The surface this minibinder covers runs along a greasy loop, up the following helix and across a neighboring patch that carries exposed arginines. It belongs to a Synergistales protein annotated as "CxC5 like cysteine cluster associated with KDZ domain-containing protein", and the sequence shown may be just one domain of it.

Target: MQETPCCPRFDPEPWDGKTNEWNEKPFLAATMPVLFHMPFPRLVNRTMTRLWQRAQEYSIAPDMEDFLLLVHDPSPWKSRYYLAVTGVHPDLEKDMVTFSGTFICRVFDGPYNDVPKFMAEADAWLRSIDKTPKEHFFFFTTCPRCARIYGHNYMVDFVRV

Starting binder: MFFFDDFDEFYNIYSSYFKAFMNKKFLKKLLDFLKKLMSEEEYDKFIKENRRYLENLDDFKLMFEFFVDVIEAIFDYLEKQ

The binder meets the target with its N-terminal loop and its first and fourth helices. All structures and outcomes here come from comparing computed models, and none is measured.

## Design 1

What do F3Y and Y14V do to the starting binder?

Prediction: The pair underperforms badly in silico. Originally, binder Phe3 touches target Cys6, and binder Tyr14 lies against target Met38 and Pro39. Valine probably cannot cover that loop as a ring does, but the variant cannot be placed reliably, so the cause is uncertain.

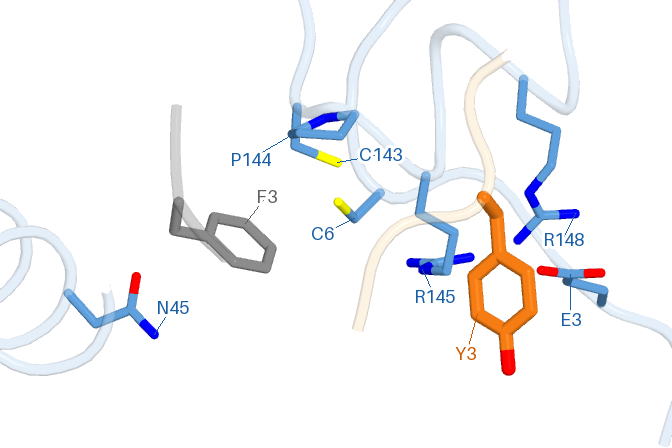
F3Y overlaid on the earlier pose near target Cys6, Asn45 and Pro144, with the old side chain gray, the new one orange and target residues blue. The close-ups each come from a single predicted structure, whose polar contacts are dashed; a bond that most other predictions lack is treated as absent in the text.

## Design 2

How does the first helix take F10V and Y17E?

Prediction: Computed affinity is far lower. Binder Phe10 spans target Met38, Pro39 and Pro41, whereas valine misses Pro39. Binder Ile13 also leaves target Pro144. Position 17 only grazes target Asn113 either way, so the lost ring at 10 is the likelier culprit, though neither swap is tested alone.

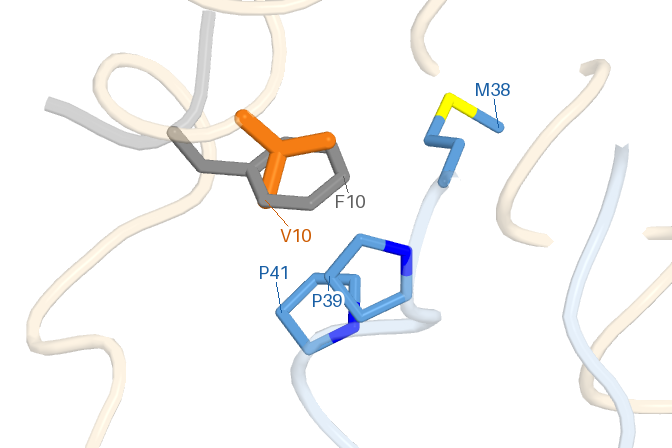
F10V beside target Met38, Pro39 and Pro41.

## Design 3

What follows from Y14T with Y17V?

Prediction: A large drop in predicted affinity. The model finds no dependable placement for this variant. Threonine may be too short to replace binder Tyr14 against target Met38 and Pro39, but its effect cannot be separated from the valine's.

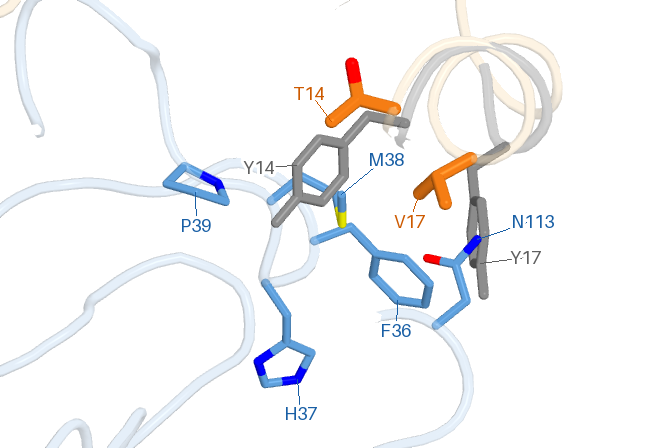
Y14T and Y17V near target Phe36, Met38, Pro39 and Asn113.

## Design 4

How do M1Y and F75K fare, near opposite ends of the binder?

Prediction: They underperform by a wide margin in silico. Binder Met1 ordinarily nestles against target Met48, Trp52 and Phe67, and binder Phe75 against target Pro33 and Phe40. A rigid ring and a charged lysine could each disturb these oily sites, although the modelled complex is too uncertain to tell.

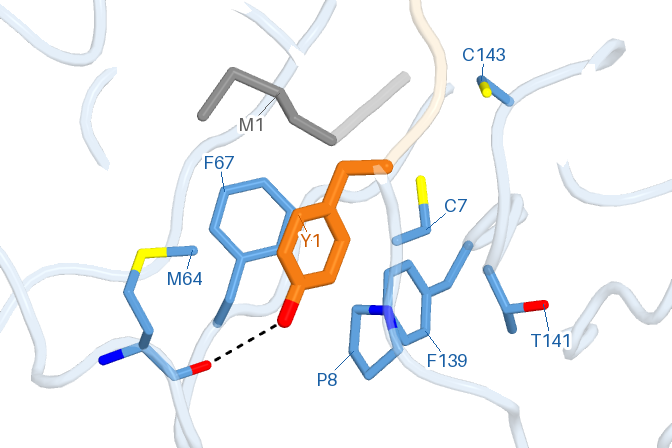
M1Y with target Cys7, Pro8, Met64 and Phe67.

## Design 5

What does Y17Q do alone?

Prediction: It outperforms the starting binder in silico and becomes the running best. Binder Tyr17 skims target Asn113, while glutamine sits lightly beside target Leu35, Phe36 and Met38. Such faint contacts do not explain the gain, though a flexible amide may suit a loop with exposed backbone groups.

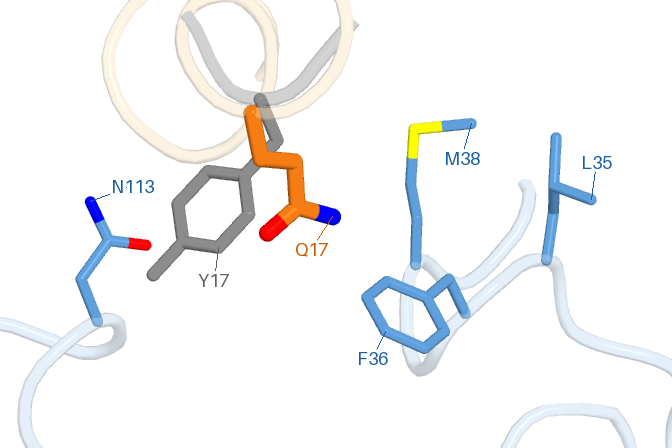
Y17Q among target Leu35, Phe36, Met38 and Asn113.

## Design 6

With Gln17 in place, what comes of F2Y and V68P?

Prediction: Modelled affinity falls far below the running best. Binder Phe2 had rested on target Tyr112 and Phe140, and binder Val68 on target Pro41. The variant yields no trustworthy arrangement. Proline lacks the backbone NH that a helix needs, so it may distort the fourth helix, but the tyrosine could also contribute.

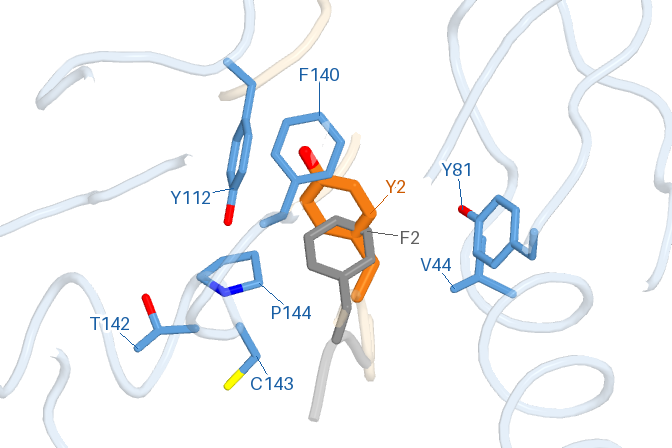
F2Y near target Val44, Tyr112, Phe140 and Pro144.

## Design 7

What happens when F18I is paired with F67W?

Prediction: The design strongly underperforms in silico. Binder Phe18 covers target Leu35 and Met38, while isoleucine merely brushes Met38. Binder Trp67 keeps Leu35 and adds Met38, but binder Phe64 loses its own contact there. The larger ring may crowd its neighbors, and new hydrogen bonds elsewhere do not rescue the pair.

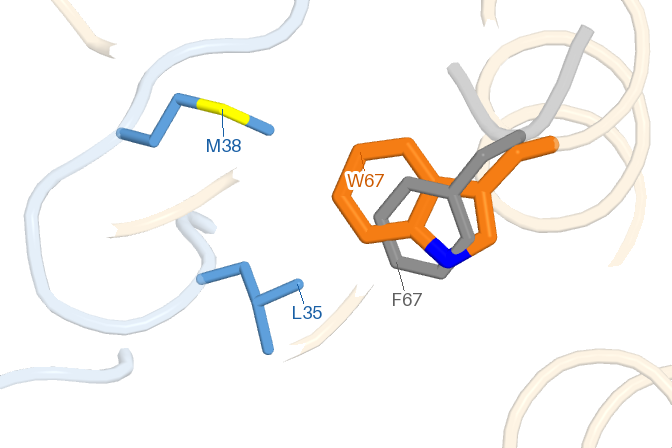
F67W beside target Leu35 and Met38.

## Design 8

How does Q17F compare with the running best?

Prediction: Its predicted affinity is lower. Binder Phe17 presses against target Phe36 and Met38, which glutamine only skirts, so closer contact is no guarantee of improvement. Since tyrosine also trails glutamine, this position seems to prefer a slim polar chain to a ring.

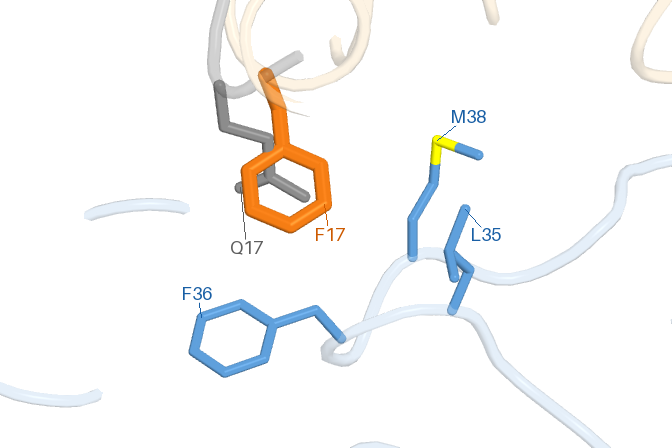
Q17F next to target Leu35, Phe36 and Met38.

## Design 9

What does a negative charge, F3D, do in the binder's N-terminal loop?

Prediction: The swap underperforms in silico. Both side chains make only glancing contact with target Asn45, Cys143 and Pro144, but neighboring binder Phe4 loses its backbone hydrogen bond to Asn45. Aspartate may unsettle the loop, and it gains no salt bridge in return.

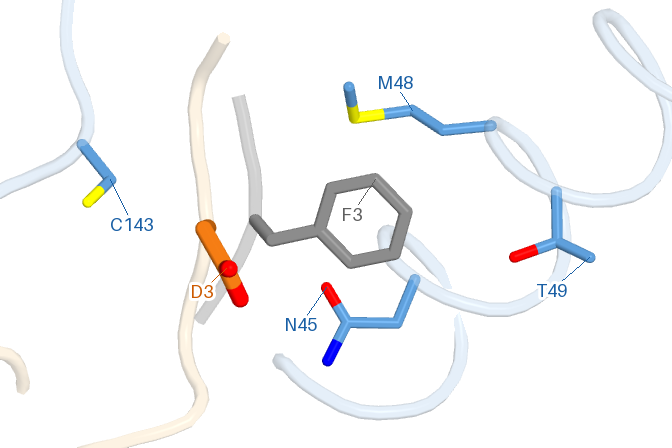
F3D near target Asn45, Met48, Thr49 and Cys143.

## Design 10

Does I71V make a difference?

Prediction: Computed affinity is about the same, and the running best keeps Ile71. Both binder side chains lean on target Phe40, suggesting that isoleucine's extra carbon adds little here.

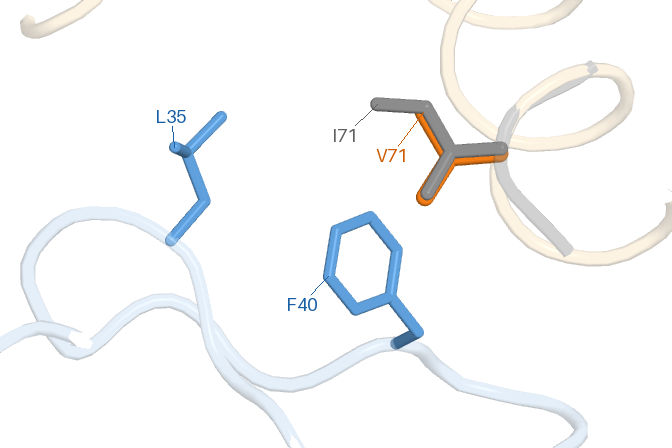
I71V with target Leu35 and Phe40.

## Design 11

What results from F18I together with F21I?

Prediction: The pair outperforms the running best in silico, and both swaps carry forward. Binder Ile18 keeps target Met38 but gives up Leu35. Binder Ile21 reaches target Leu35, Phe36 and Trp77, where Phe21 had no lasting contact. Binder Gln17 also gains a hydrogen bond to the Phe36 backbone, and binder Asp76 a salt bridge to target Arg42.

F18I also appears in design 7, so it is tolerable in at least some company. The isoleucines may fit the loop jointly, and neither can take sole credit.

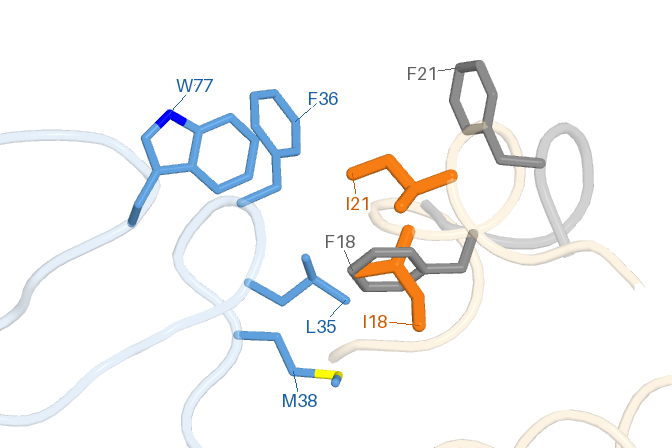
F18I and F21I with target Leu35, Phe36, Met38 and Trp77.

## Design 12

What is the effect of two bulkier residues, F10W and I71Y?

Prediction: Predicted affinity is much lower. Binder Trp10 retains target Met38 and Pro41 but trades packing against Pro39 for a hydrogen bond to its backbone. Binder Tyr71 still meets target Phe40, while binder Phe75 loses it. The added bulk may displace useful nonpolar contacts at either site.

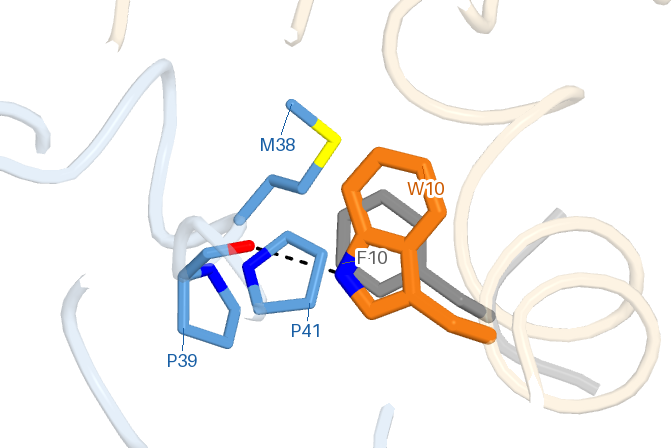
F10W beside target Met38, Pro39 and Pro41.

## Design 13

Where do F2N and E9D leave the binder?

Prediction: Modelled affinity is higher, making this the running best with both swaps kept. Binder Asn2 gives up the ring's contacts with target Tyr112 and Pro144 and just grazes Asn45. Binder Phe3 now reaches Tyr112, and the backbones of binder Met1 and Phe3 gain hydrogen bonds to target Thr49 and Asn45, respectively.

Binder Asp9 preserves glutamate's Pro144 contact and salt bridge to target Arg148, and also lies against that arginine. The N-terminal loop appears to settle differently, though either swap could drive the gain.

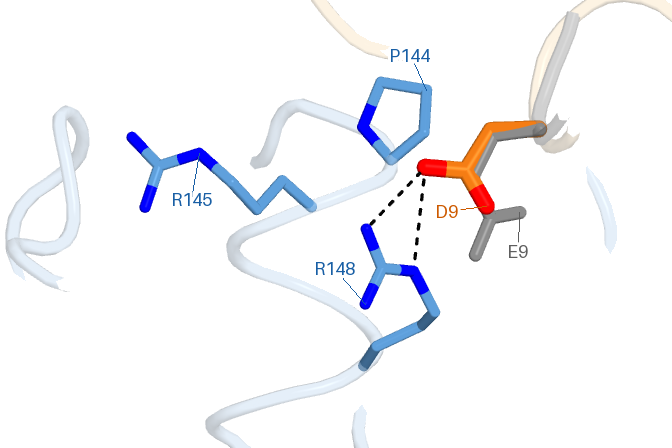
E9D near target Pro144, Arg145 and Arg148.

## Design 14

How do Q17L and E79D play out?

Prediction: They underperform heavily in silico. Binder Leu17 touches target Phe36 but cannot make glutamine's hydrogen bond to its backbone. Binder Asp79 loses the salt bridge that glutamate makes with target Arg46, presumably for lack of reach. Either loss could matter.

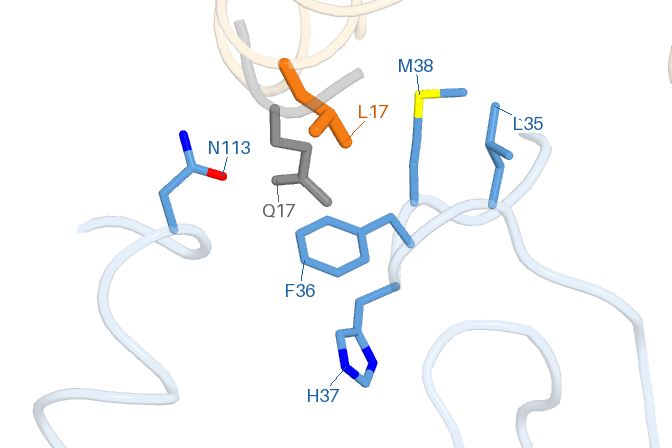
Q17L along target Leu35, Phe36, His37 and Met38.

## Design 15

What about I13Q combined with E72D?

Prediction: Computed affinity drops sharply. Binder Gln13 gains a hydrogen bond to the backbone of target Tyr112 but loses isoleucine's contact with Pro144. Binder Asp72 keeps the salt bridge to target Arg42, yet forfeits glutamate's contacts with Phe40 and Pro41 and its hydrogen bonds to the Arg42 and Leu43 backbone. Glutamate's length probably lets it cap the start of that target helix, though the two swaps share the result.

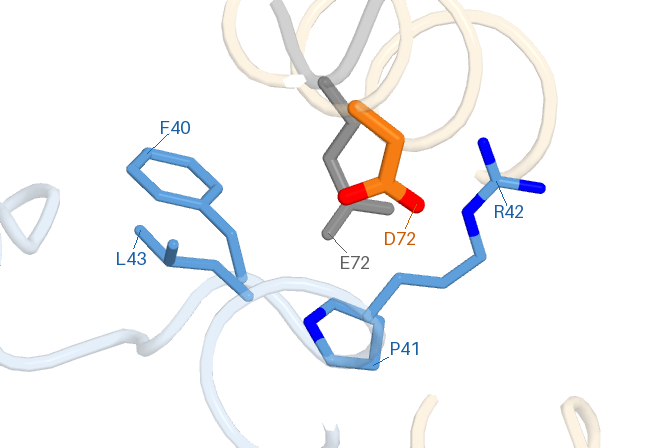
E72D beside target Phe40, Pro41, Arg42 and Leu43.

## Design 16

What do Y14I and I21F bring?

Prediction: The variant greatly underperforms the running best in silico. Binder Ile14 holds target Met38 but misses Pro39. The restored binder Phe21 loses isoleucine's grip on target Leu35 and Phe36, and binder Gln17 loses its hydrogen bond. Both swaps seem to loosen the first helix from the target loop.

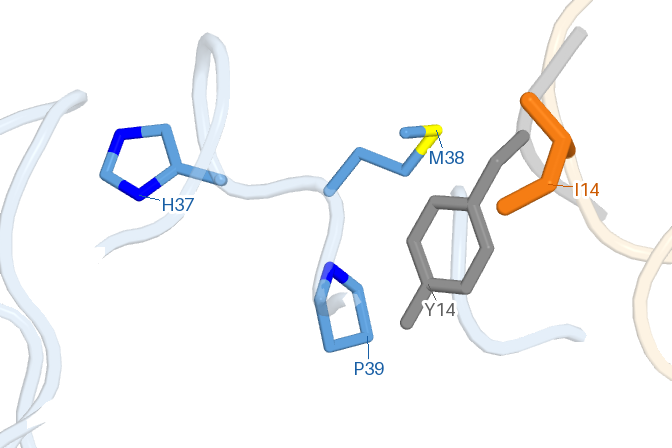
Y14I near target His37, Met38 and Pro39.

## Design 17

How does F3P fare alongside F10V?

Prediction: Far lower affinity is expected. Binder Pro3 keeps target Tyr112, Phe140 and Pro144 but loses Met48, Thr142 and Cys143, along with the backbone hydrogen bond to Asn45. Binder Met1 also leaves target Met48, Thr49 and Trp52. Binder Val10 again misses target Pro39, so both sites may contribute.

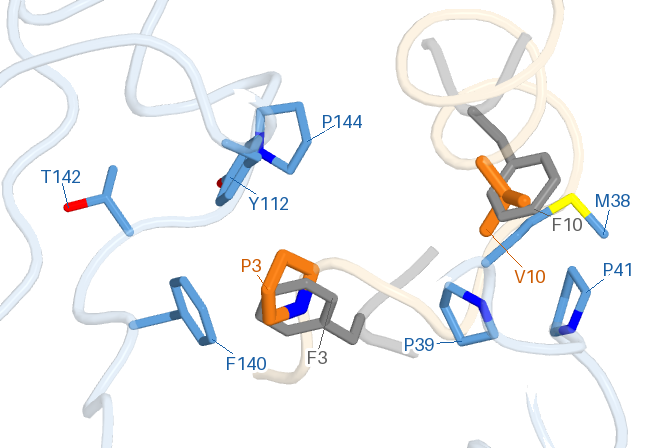
F3P and F10V with target Met38, Pro39, Pro41, Tyr112, Phe140 and Pro144.

## What the predictions favor

Design 13 is the best overall, carrying F2N, E9D, Y17Q, F18I and F21I. It far outperforms the starting binder in silico, and its interface is modelled with confidence.

Final binder: MNFFDDFDDFYNIYSSQIKAIMNKKFLKKLLDFLKKLMSEEEYDKFIKENRRYLENLDDFKLMFEFFVDVIEAIFDYLEKQ

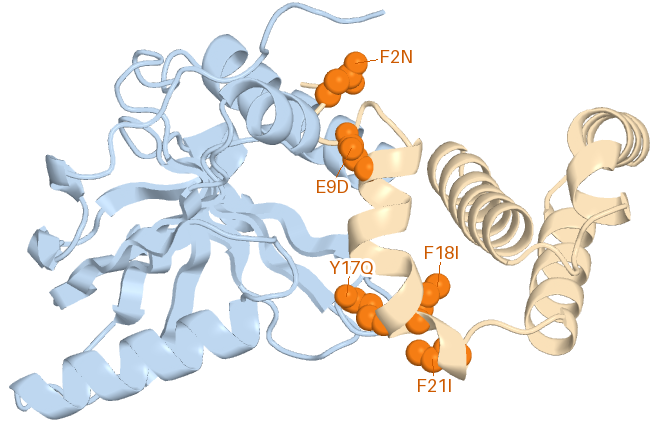
The final complex, with the target pale blue, the binder pale orange and side chains that differ from the start as orange spheres.

The predictions favor broad nonpolar cover of the target loop from Pro33 to Pro41. Binder Phe4, Phe10 and Tyr14 surround Pro39, Ile18 and Ile21 meet Leu35, and Ile71 and Phe75 meet Phe40. Position 71 accepts valine about equally well. Within this oily face, position 17 does best with glutamine, which can hydrogen bond to the target backbone.

In the binder's N-terminal loop, the models favor Met1 against target Met48 and Trp52, and Phe3 against target Tyr112 and Phe140, with backbone hydrogen bonds to target Asn45 and Thr49. Position 2 needs no ring, and nearby binder Ile13 covers target Tyr112 and Pro144.

The target's arginines pair with acids of suitable reach: binder Asp5 with Arg145, Asp6 and Asp9 with Arg148, Glu72 and Asp76 with Arg42, and Asp76 and Glu79 with Arg46.

The clearest things to avoid, seen in single swaps, are aspartate at binder position 3 and a ring at 17. Paired swaps argue more tentatively against replacing the rings at 10 and 14, adding bulk at 67 or 71, shortening the glutamates at 72 and 79, placing lysine at 75, or putting proline at 3 or 68.